User: The target is adenine phosphoribosyltransferase from Demequina.

Target sequence: MEHVITLADFDTYPDFPVEGILFYDIAPILADPERFRAACDDLMPADAAVDLVVGVDARGFIFAPVVAQALNVGMSMVRKKGKMPGDLLEADATIEYGASELVLNPNGVAGKRVLVIDDVLATGGTARAVADMLHRAGAASVQFSFLMEIEALPGRERLAGYDVHACVSV

Starting minibinder: MRERLEEIRNEFKEMGKYGLKVAYAYLVNAIERLLFDVDDGYLPPFSKKTEEILEELFKKLAKFKTWEDYEELVEIIDKMIEEN

The predicted pose of the binder on its target:
């Protein structure tokens, strides 16, 4: 039976940043080849209806190339401003405040069914901004995979209308 | 730094619309990410003044229970923004 990622695969740090909180760290997932493969496998959609994988700065870049290779598709990056050259789309600050520092090179996006990969789904703000840039670039569809979602936050609700997968929920 | 702190304040206010529990969960997560990004070198180190304000924030978070506490946290975040 192949390994399936669960919360037991993370390192935990109690009382961080405040008493009573348990922090989950992905380091042991990255360091162990079986866990790393399992995480990347779980991030892939079941039907493989994906033409392009987009990784989100910075931890989405860890998983996105592996998933893209496994799906035999290309990838693109959503990065902080100043990290890439080219004719870039910028996040619309009227949609999400902090996301105004994110940019996307739209080359190769038009007409593509896009899988967006990041490590954590929190409030969904970054994901919404990324989806907006991808729609403006002409993506045919957008779906999301995250290693972890925070159930206490409304991220999944704020992404209503998109297919959203999370490997674990905390 | 300033931009990240402004994002945190704005999202904290948005999460407040979902109630105190959601606002608390957001701020804990946002501070965890902030500390990691500084430790990883993705953001610059905190100044001594910012560290002092961050200590004040941790103490308030540990006692977070009321909408008054929420408003005080917004003020503390505003202090950090002004420092950066």
């Amino acid at each position: 039976m192949e390994h399936v990622i669960t919360l037991a695969d993370f390192d935990t740090y109690p009382d961080f940043p405040v008493e009573g909180i348990l922090f989950y760290d992905i380091a042991p997932i990255l360091a162990d080849p079986e866990r790393f493969r399992a995480a990347c496998d779980d991030l892939m959609p079941a039907d493989a209806a994906v033409d392009l994988v987009v990784g989100v700065d910075a931890r989405g870049f860890i998983f996105a190339p592996v998933v893209a290779q496994a799906l035999n598709v290309g990838m693109s990056m959503v990065r902080k401003k100043g990290k890439m050259p080219g004719d870039l789309l910028e996040a619309d600050a009227t949609i999400e405040y902090g996301a105004s520092e994110l940019v996307l090179n739209p080359n190769g996006v038009a007409g593509k069914r896009v899988l967006v990969i990041d490590d954590v789904l929190a409030t969904g703000g970054t994901a919404r901004a990324v989806a907006d840039m991808l729609h403006r670039a002409g993506a045919a569809s957008v779906q999301f995979s995250f290693l972890m979602e925070i159930e206490a936050l409304p991220g999944r609700e704020r992404l209503a209308g998109y297919d959203v997968h999370a490997c674990v929920s905390v | 730094m300033r931009e990240r702190l402004e994002e945190i304040r704005n999202e904290f206010k948005e999460m407040g619309k979902y109630g105190l529990k959601v606002a608390y969960a957001y701020l804990v997560n946002a501070i965890e990410r902030l500390l990691f990004d500084v430790d990883d070198g993705y953001l610059p180190p905190f100044s001594k003044k910012t560290e002092e304000i961050l200590e004040e924030l941790f103490k308030k978070l540990a006692k977070f229970k009321t909408w008054e506490d929420y408003e005080e946290l917004v003020e503390i975040i505003d202090k950090m923004i002004e420092e950066n």

Model: All structures and changes in binding here are computed predictions, unconfirmed by measurement.

User: Would Met15Tyr/Glu32Leu bind better or worse than the starting minibinder, our parent sequence?

Model: Worse, by prediction. In the parent, Met15 on helix 1 rests against target Thr123 and Pro154, and Glu32 on helix 2 against target Phe16, Pro17 and Phe23. The new design cannot be placed reliably, and neither swap can be blamed alone.

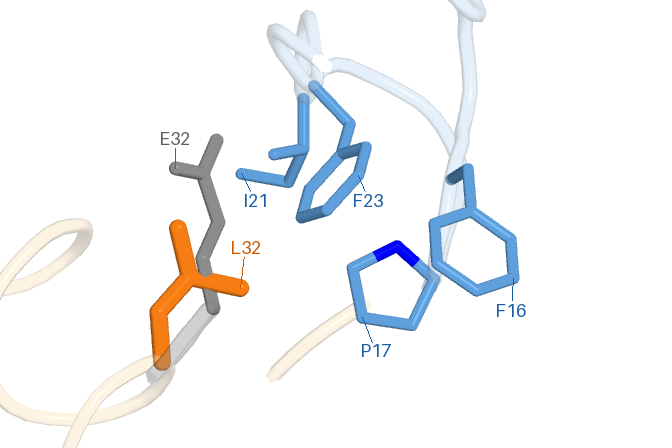
Glu32Leu beside target Phe16, Pro17, Ile21 and Phe23, with the old side chain gray, the new orange and the target's residues blue. Here and below, any dashes link polar atoms that lie close in one sampled model; some don't hold up in repeat predictions, and the text doesn't count them.

User: Does Glu7Thr/Glu11His enhance affinity?

Model: No, predicted affinity falls sharply. On helix 1, Glu7 touches target Gly98, while Glu11 hydrogen-bonds to target Thr123 and forms a salt bridge with Arg158. Losing that charge pair may hurt, but the swaps come together and the new pose is uncertain.

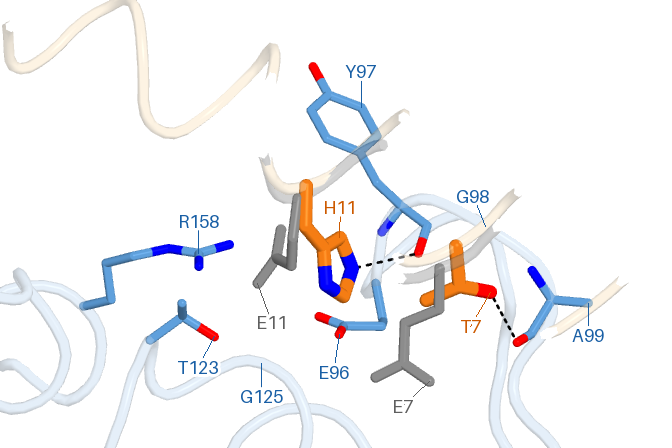
Glu7Thr/Glu11His near target Glu96, Gly98, Thr123 and Arg158.

User: Any binding penalty from Met15Ile?

Model: Yes, a large predicted one. No dependable pose emerges, but branched isoleucine may fit against target Thr123 and Pro154 less well than long, flexible methionine.

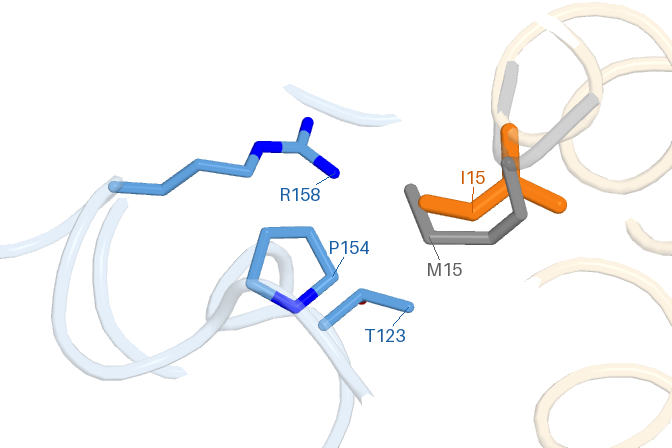
Met15Ile with target Thr123, Pro154 and Arg158.

User: Does Glu32Gln improve binding?

Model: Yes, it is predicted to. Glutamine keeps the contacts with target Phe16, Pro17 and Phe23 and adds hydrogen bonds to the backbone of Phe16 and Leu22. Its amide can donate hydrogen bonds and removes a charge from a nonpolar patch, either of which could help. This design becomes the parent sequence.

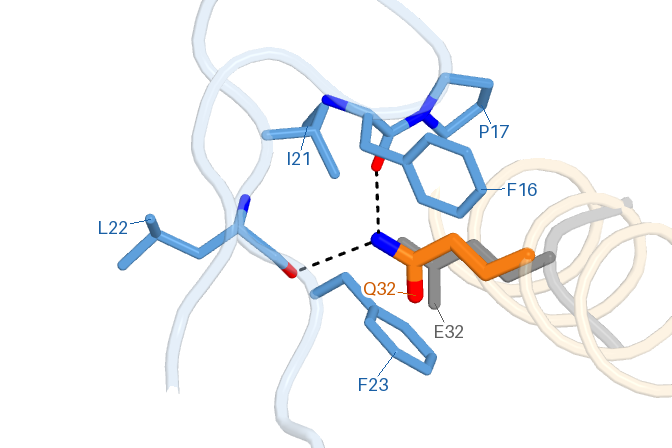
Glu32Gln among target Phe16, Pro17, Leu22 and Phe23.

User: Would Val28Trp/Asp40Trp bind better or worse than that parent?

Model: Far worse, as modelled. On helix 2, Val28 meets target Ile21 and Asp40 grazes target Arg59. Either tryptophan might be too bulky, though there is no trustworthy pose to show it.

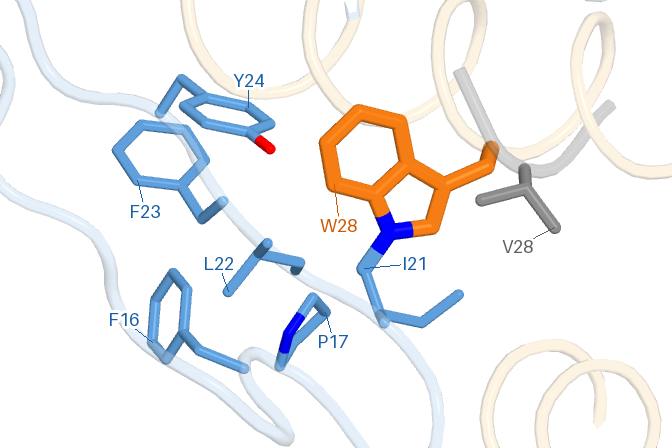
Val28Trp near target Phe16, Pro17, Ile21 and Phe23.

User: Does Asn29Tyr show enhanced affinity?

Model: Yes, predicted affinity rises. Asn29, on helix 2, reaches only target Ile150, whereas tyrosine also covers Val120 and Ala122. The ring probably fills this hydrophobic patch more fully. The swap joins Glu32Gln in the parent sequence.

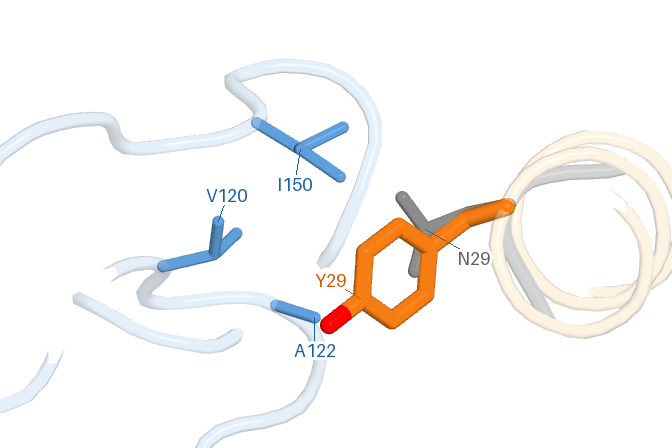
Asn29Tyr with target Val120, Ala122 and Ile150.

User: Any penalty from Gln32Tyr/Tyr42Lys?

Model: Yes, a heavy one is predicted. Tyr32 touches target Phe16 and Phe23 but lacks glutamine's backbone hydrogen bonds and contact with target Pro17. In a binder loop, Tyr42 hydrogen-bonds to target Asp57 and leans on Ala58, while lysine merely brushes Ala58. Binder Asp40 also loses its salt bridge to target Arg59. Either swap could be responsible.

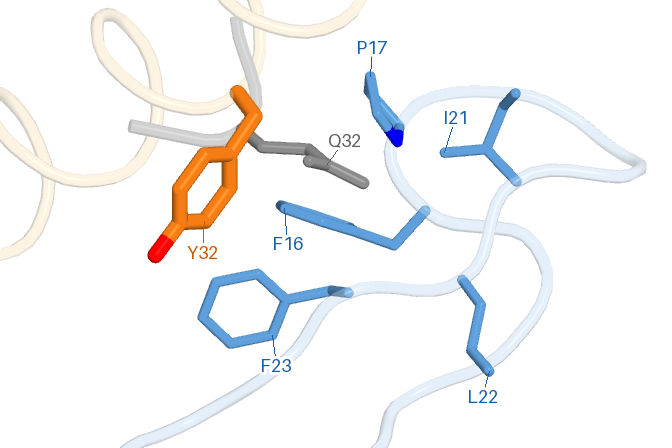
Gln32Tyr beside target Phe16, Pro17, Leu22 and Phe23.

User: Does Glu14Gly/Gln32Met improve binding?

Model: No, computed binding is much worse. Methionine keeps glutamine's packing without its hydrogen bonds, and glycine gives up Glu14's faint contact with target Arg158. Binder Glu11 also loses its salt bridge to that arginine. Glycine may loosen helix 1, but this design does not isolate it.

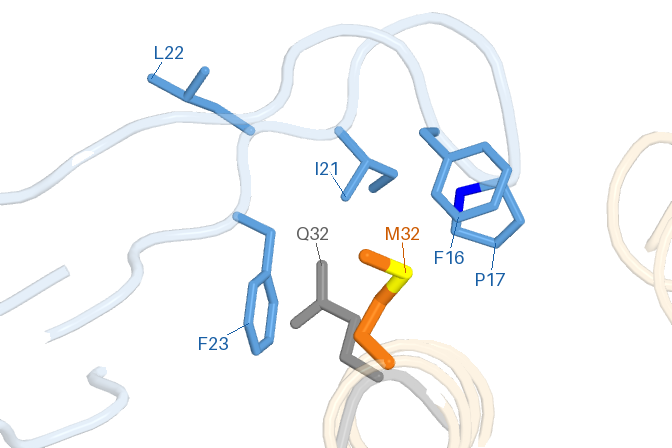
Gln32Met among target Phe16, Pro17, Leu22 and Phe23.

User: Would Gln32Leu bind better or worse than the parent sequence?

Model: It is expected to bind worse. Leucine still lies against target Phe16, Pro17 and Phe23, but its side chain cannot hydrogen-bond, and binder Tyr42 loses its bond to target Asp57. The missing amide or the branched shape may be the cause.

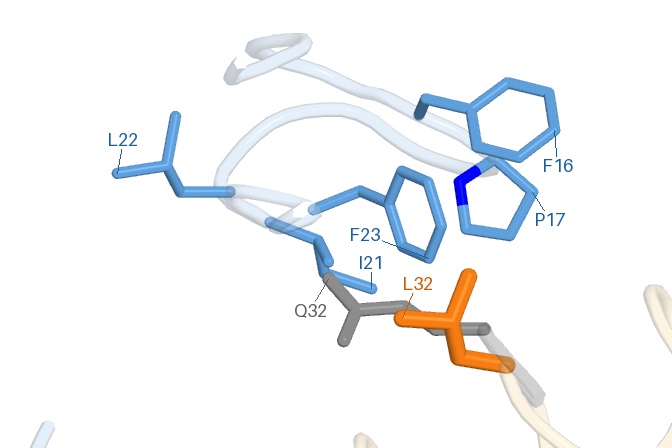
Gln32Leu with target Phe16, Pro17, Leu22 and Phe23.

User: Does Val22Ala/Phe58Lys enhance affinity?

Model: Yes, in the prediction. On helix 2, alanine only skims target Ala152 and Leu153, much as valine does. On helix 3, Phe58 touches target Pro17, while lysine touches Val18 instead. Binder Met15, Val28 and Phe36 gain contacts with target Leu153, Pro17 and Phe16 respectively, although binder Gln32 loses its hydrogen bonds. The binder may settle differently, with neither swap separately creditable. Both enter the parent sequence.

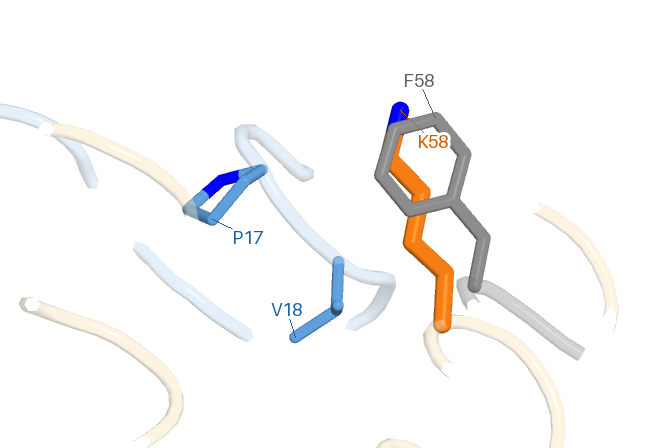
Phe58Lys beside target Pro17 and Val18.

User: Any binding cost from Glu7Phe/Glu14Tyr?

Model: Yes, modelled binding weakens. Position 7 trades target Gly98 for Tyr97, and position 14 makes no lasting contact either way. Binder Glu11 loses its hydrogen bond and packing with target Thr123, a plausible reason.

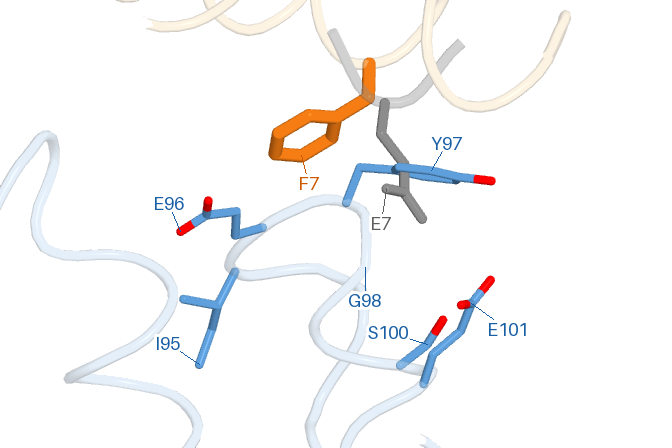
Glu7Phe near target Tyr97, Gly98 and Glu101.

User: Does Val28Ile improve binding?

Model: No, it is predicted to be roughly neutral. The slightly larger side chain keeps target Pro17 and Ile21 and adds Val18, without evident benefit. The parent keeps valine.

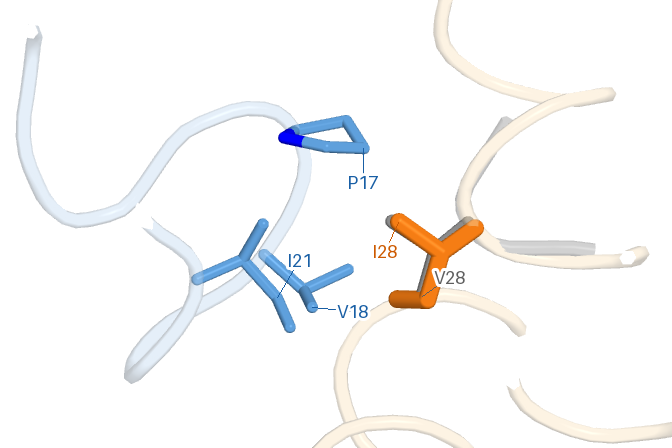
Val28Ile with target Pro17, Val18 and Ile21.

User: Would Asn10Asp bind better or worse?

Model: Neither; predicted binding is about the same. Both side chains lie against target Tyr97 from helix 1, so their similar shape may matter more than charge. Asn10 stays.

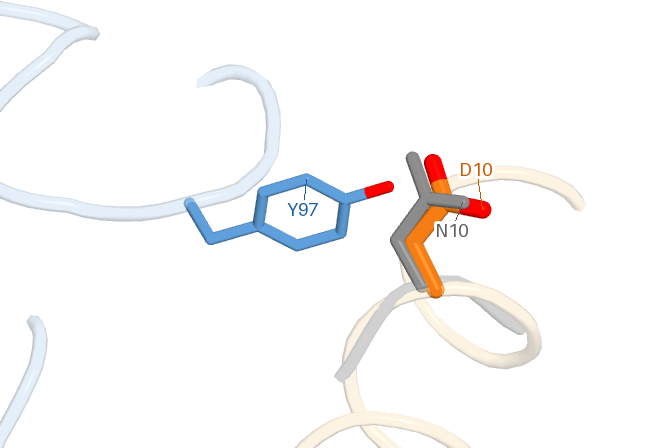
Asn10Asp beside target Tyr97.

User: Does Tyr26Thr/Leu61Arg show enhanced affinity?

Model: No, computed affinity is greatly diminished. Tyr26 on helix 2 sits against target Thr123, and Leu61 on helix 3 just reaches target Val18. Threonine may be too short, or arginine unsuited to a nonpolar neighbor, but the pose is too uncertain to tell.

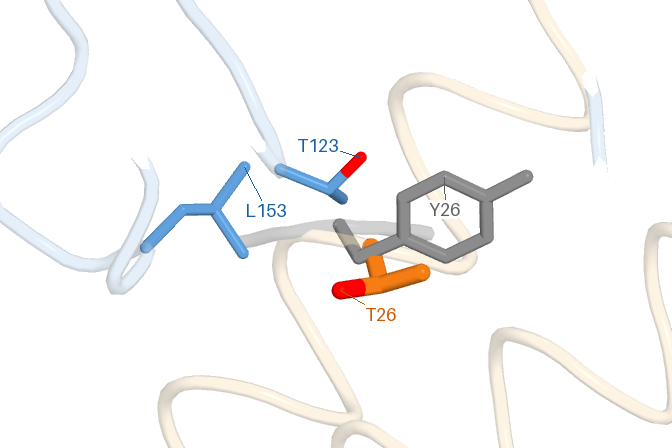
Tyr26Thr with target Thr123 and Leu153.

User: Any penalty from Gln32Met alone?

Model: None is predicted, and no bonus either. Both residues contact target Pro17 and Phe23. In this parent Gln32 already lacks its hydrogen bonds to the target backbone, so perhaps there is little to lose. Glutamine stays.

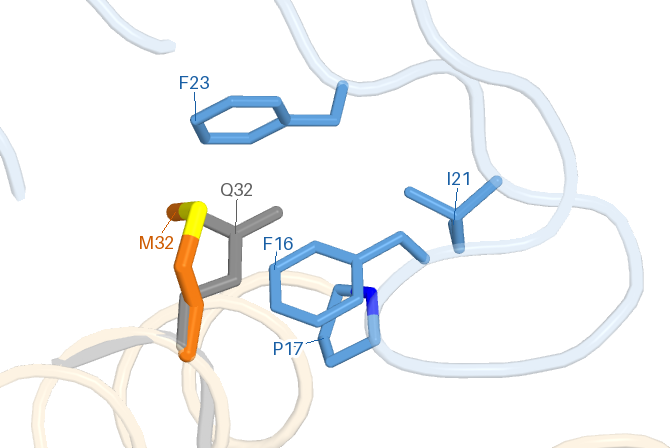
Gln32Met near target Phe16, Pro17, Ile21 and Phe23.

User: Does Met15Arg improve binding?

Model: No, it makes predicted binding far worse. Arginine keeps target Leu153 and Pro154 but loses Thr123. Binder Glu11 loses its hydrogen bond to that threonine, and binder Tyr18 parts from target Pro154. New contacts by binder Tyr42 do not compensate. A charged group probably suits this largely nonpolar spot poorly.

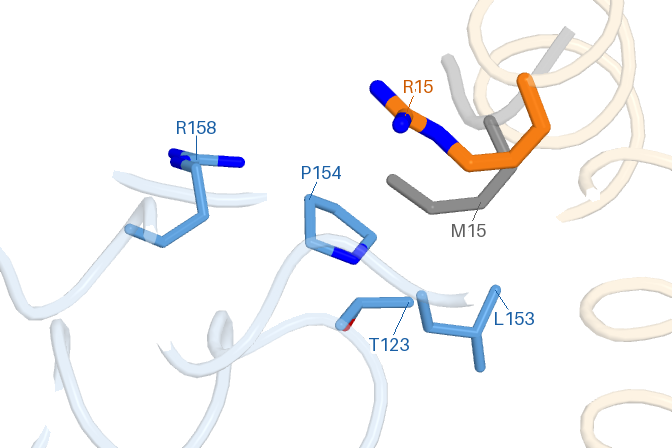
Met15Arg among target Thr123, Leu153, Pro154 and Arg158.

User: Would Ile31Arg bind better or worse than the parent sequence?

Model: Much worse, by prediction. Ile31 on helix 2 rests on target Pro17, whereas arginine finds no stable partner. Binder Val28 also loses that proline, and binder Leu35 and Phe36 lose target Phe16, suggesting that the surrounding hydrophobic cluster is disturbed.

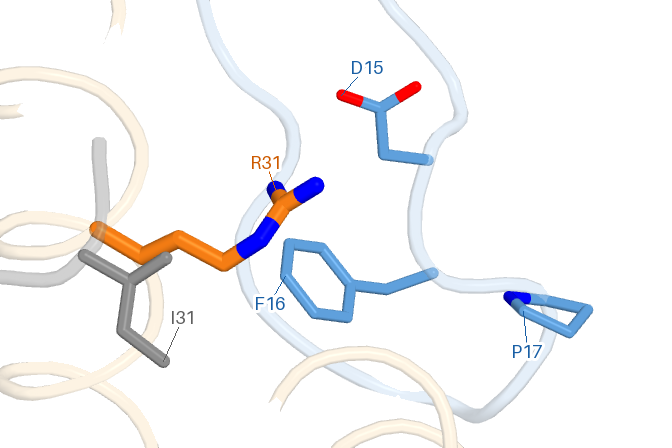
Ile31Arg beside target Asp15, Phe16 and Pro17.

User: Which design ranks best overall?

Model: The one carrying Val22Ala/Asn29Tyr/Glu32Gln/Phe58Lys, which has a confidently modelled interface and is predicted to bind far better than the start.

Its sequence: MRERLEEIRNEFKEMGKYGLKAAYAYLVYAIQRLLFDVDDGYLPPFSKKTEEILEELKKKLAKFKTWEDYEELVEIIDKMIEEN

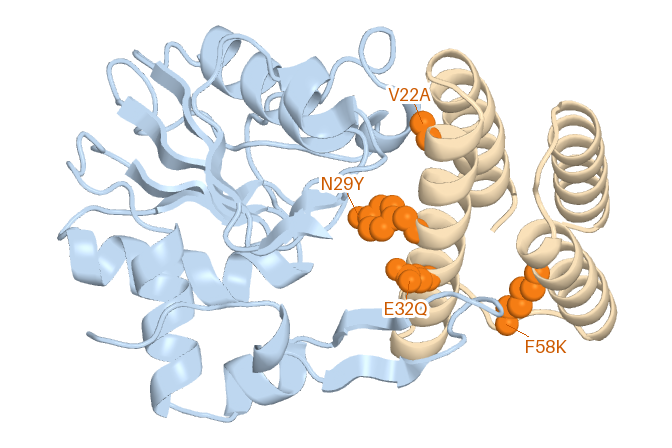
The whole complex, with the target pale blue, the binder pale orange and side chains that differ from the start as orange spheres.

User: What does this target want from a binder?

Model: The predictions favor a largely hydrophobic face on helix 2. Binder Val28, Ile31, Leu35 and Phe36 cover the target patch of Phe16, Pro17, Ile21 and Phe23, and tyrosine at binder position 29 spans target Val120, Ala122 and Ile150. Position 32 favors an uncharged, flexible side chain: glutamine ranks above glutamate and leucine, and methionine matches it in the final parent. Binder Ala22 and Lys58 are favored as a pair.

On helix 1, the predictions favor methionine at 15 against target Thr123, Leu153 and Pro154. They also point to keeping Glu11 paired with target Thr123 and Arg158, though it is never swapped alone.

They disfavor isoleucine or arginine at 15 and arginine at 31. With less certainty, because those swaps come in pairs, they also argue against glycine at 14, a short side chain at 26 and tryptophans at 28 and 40.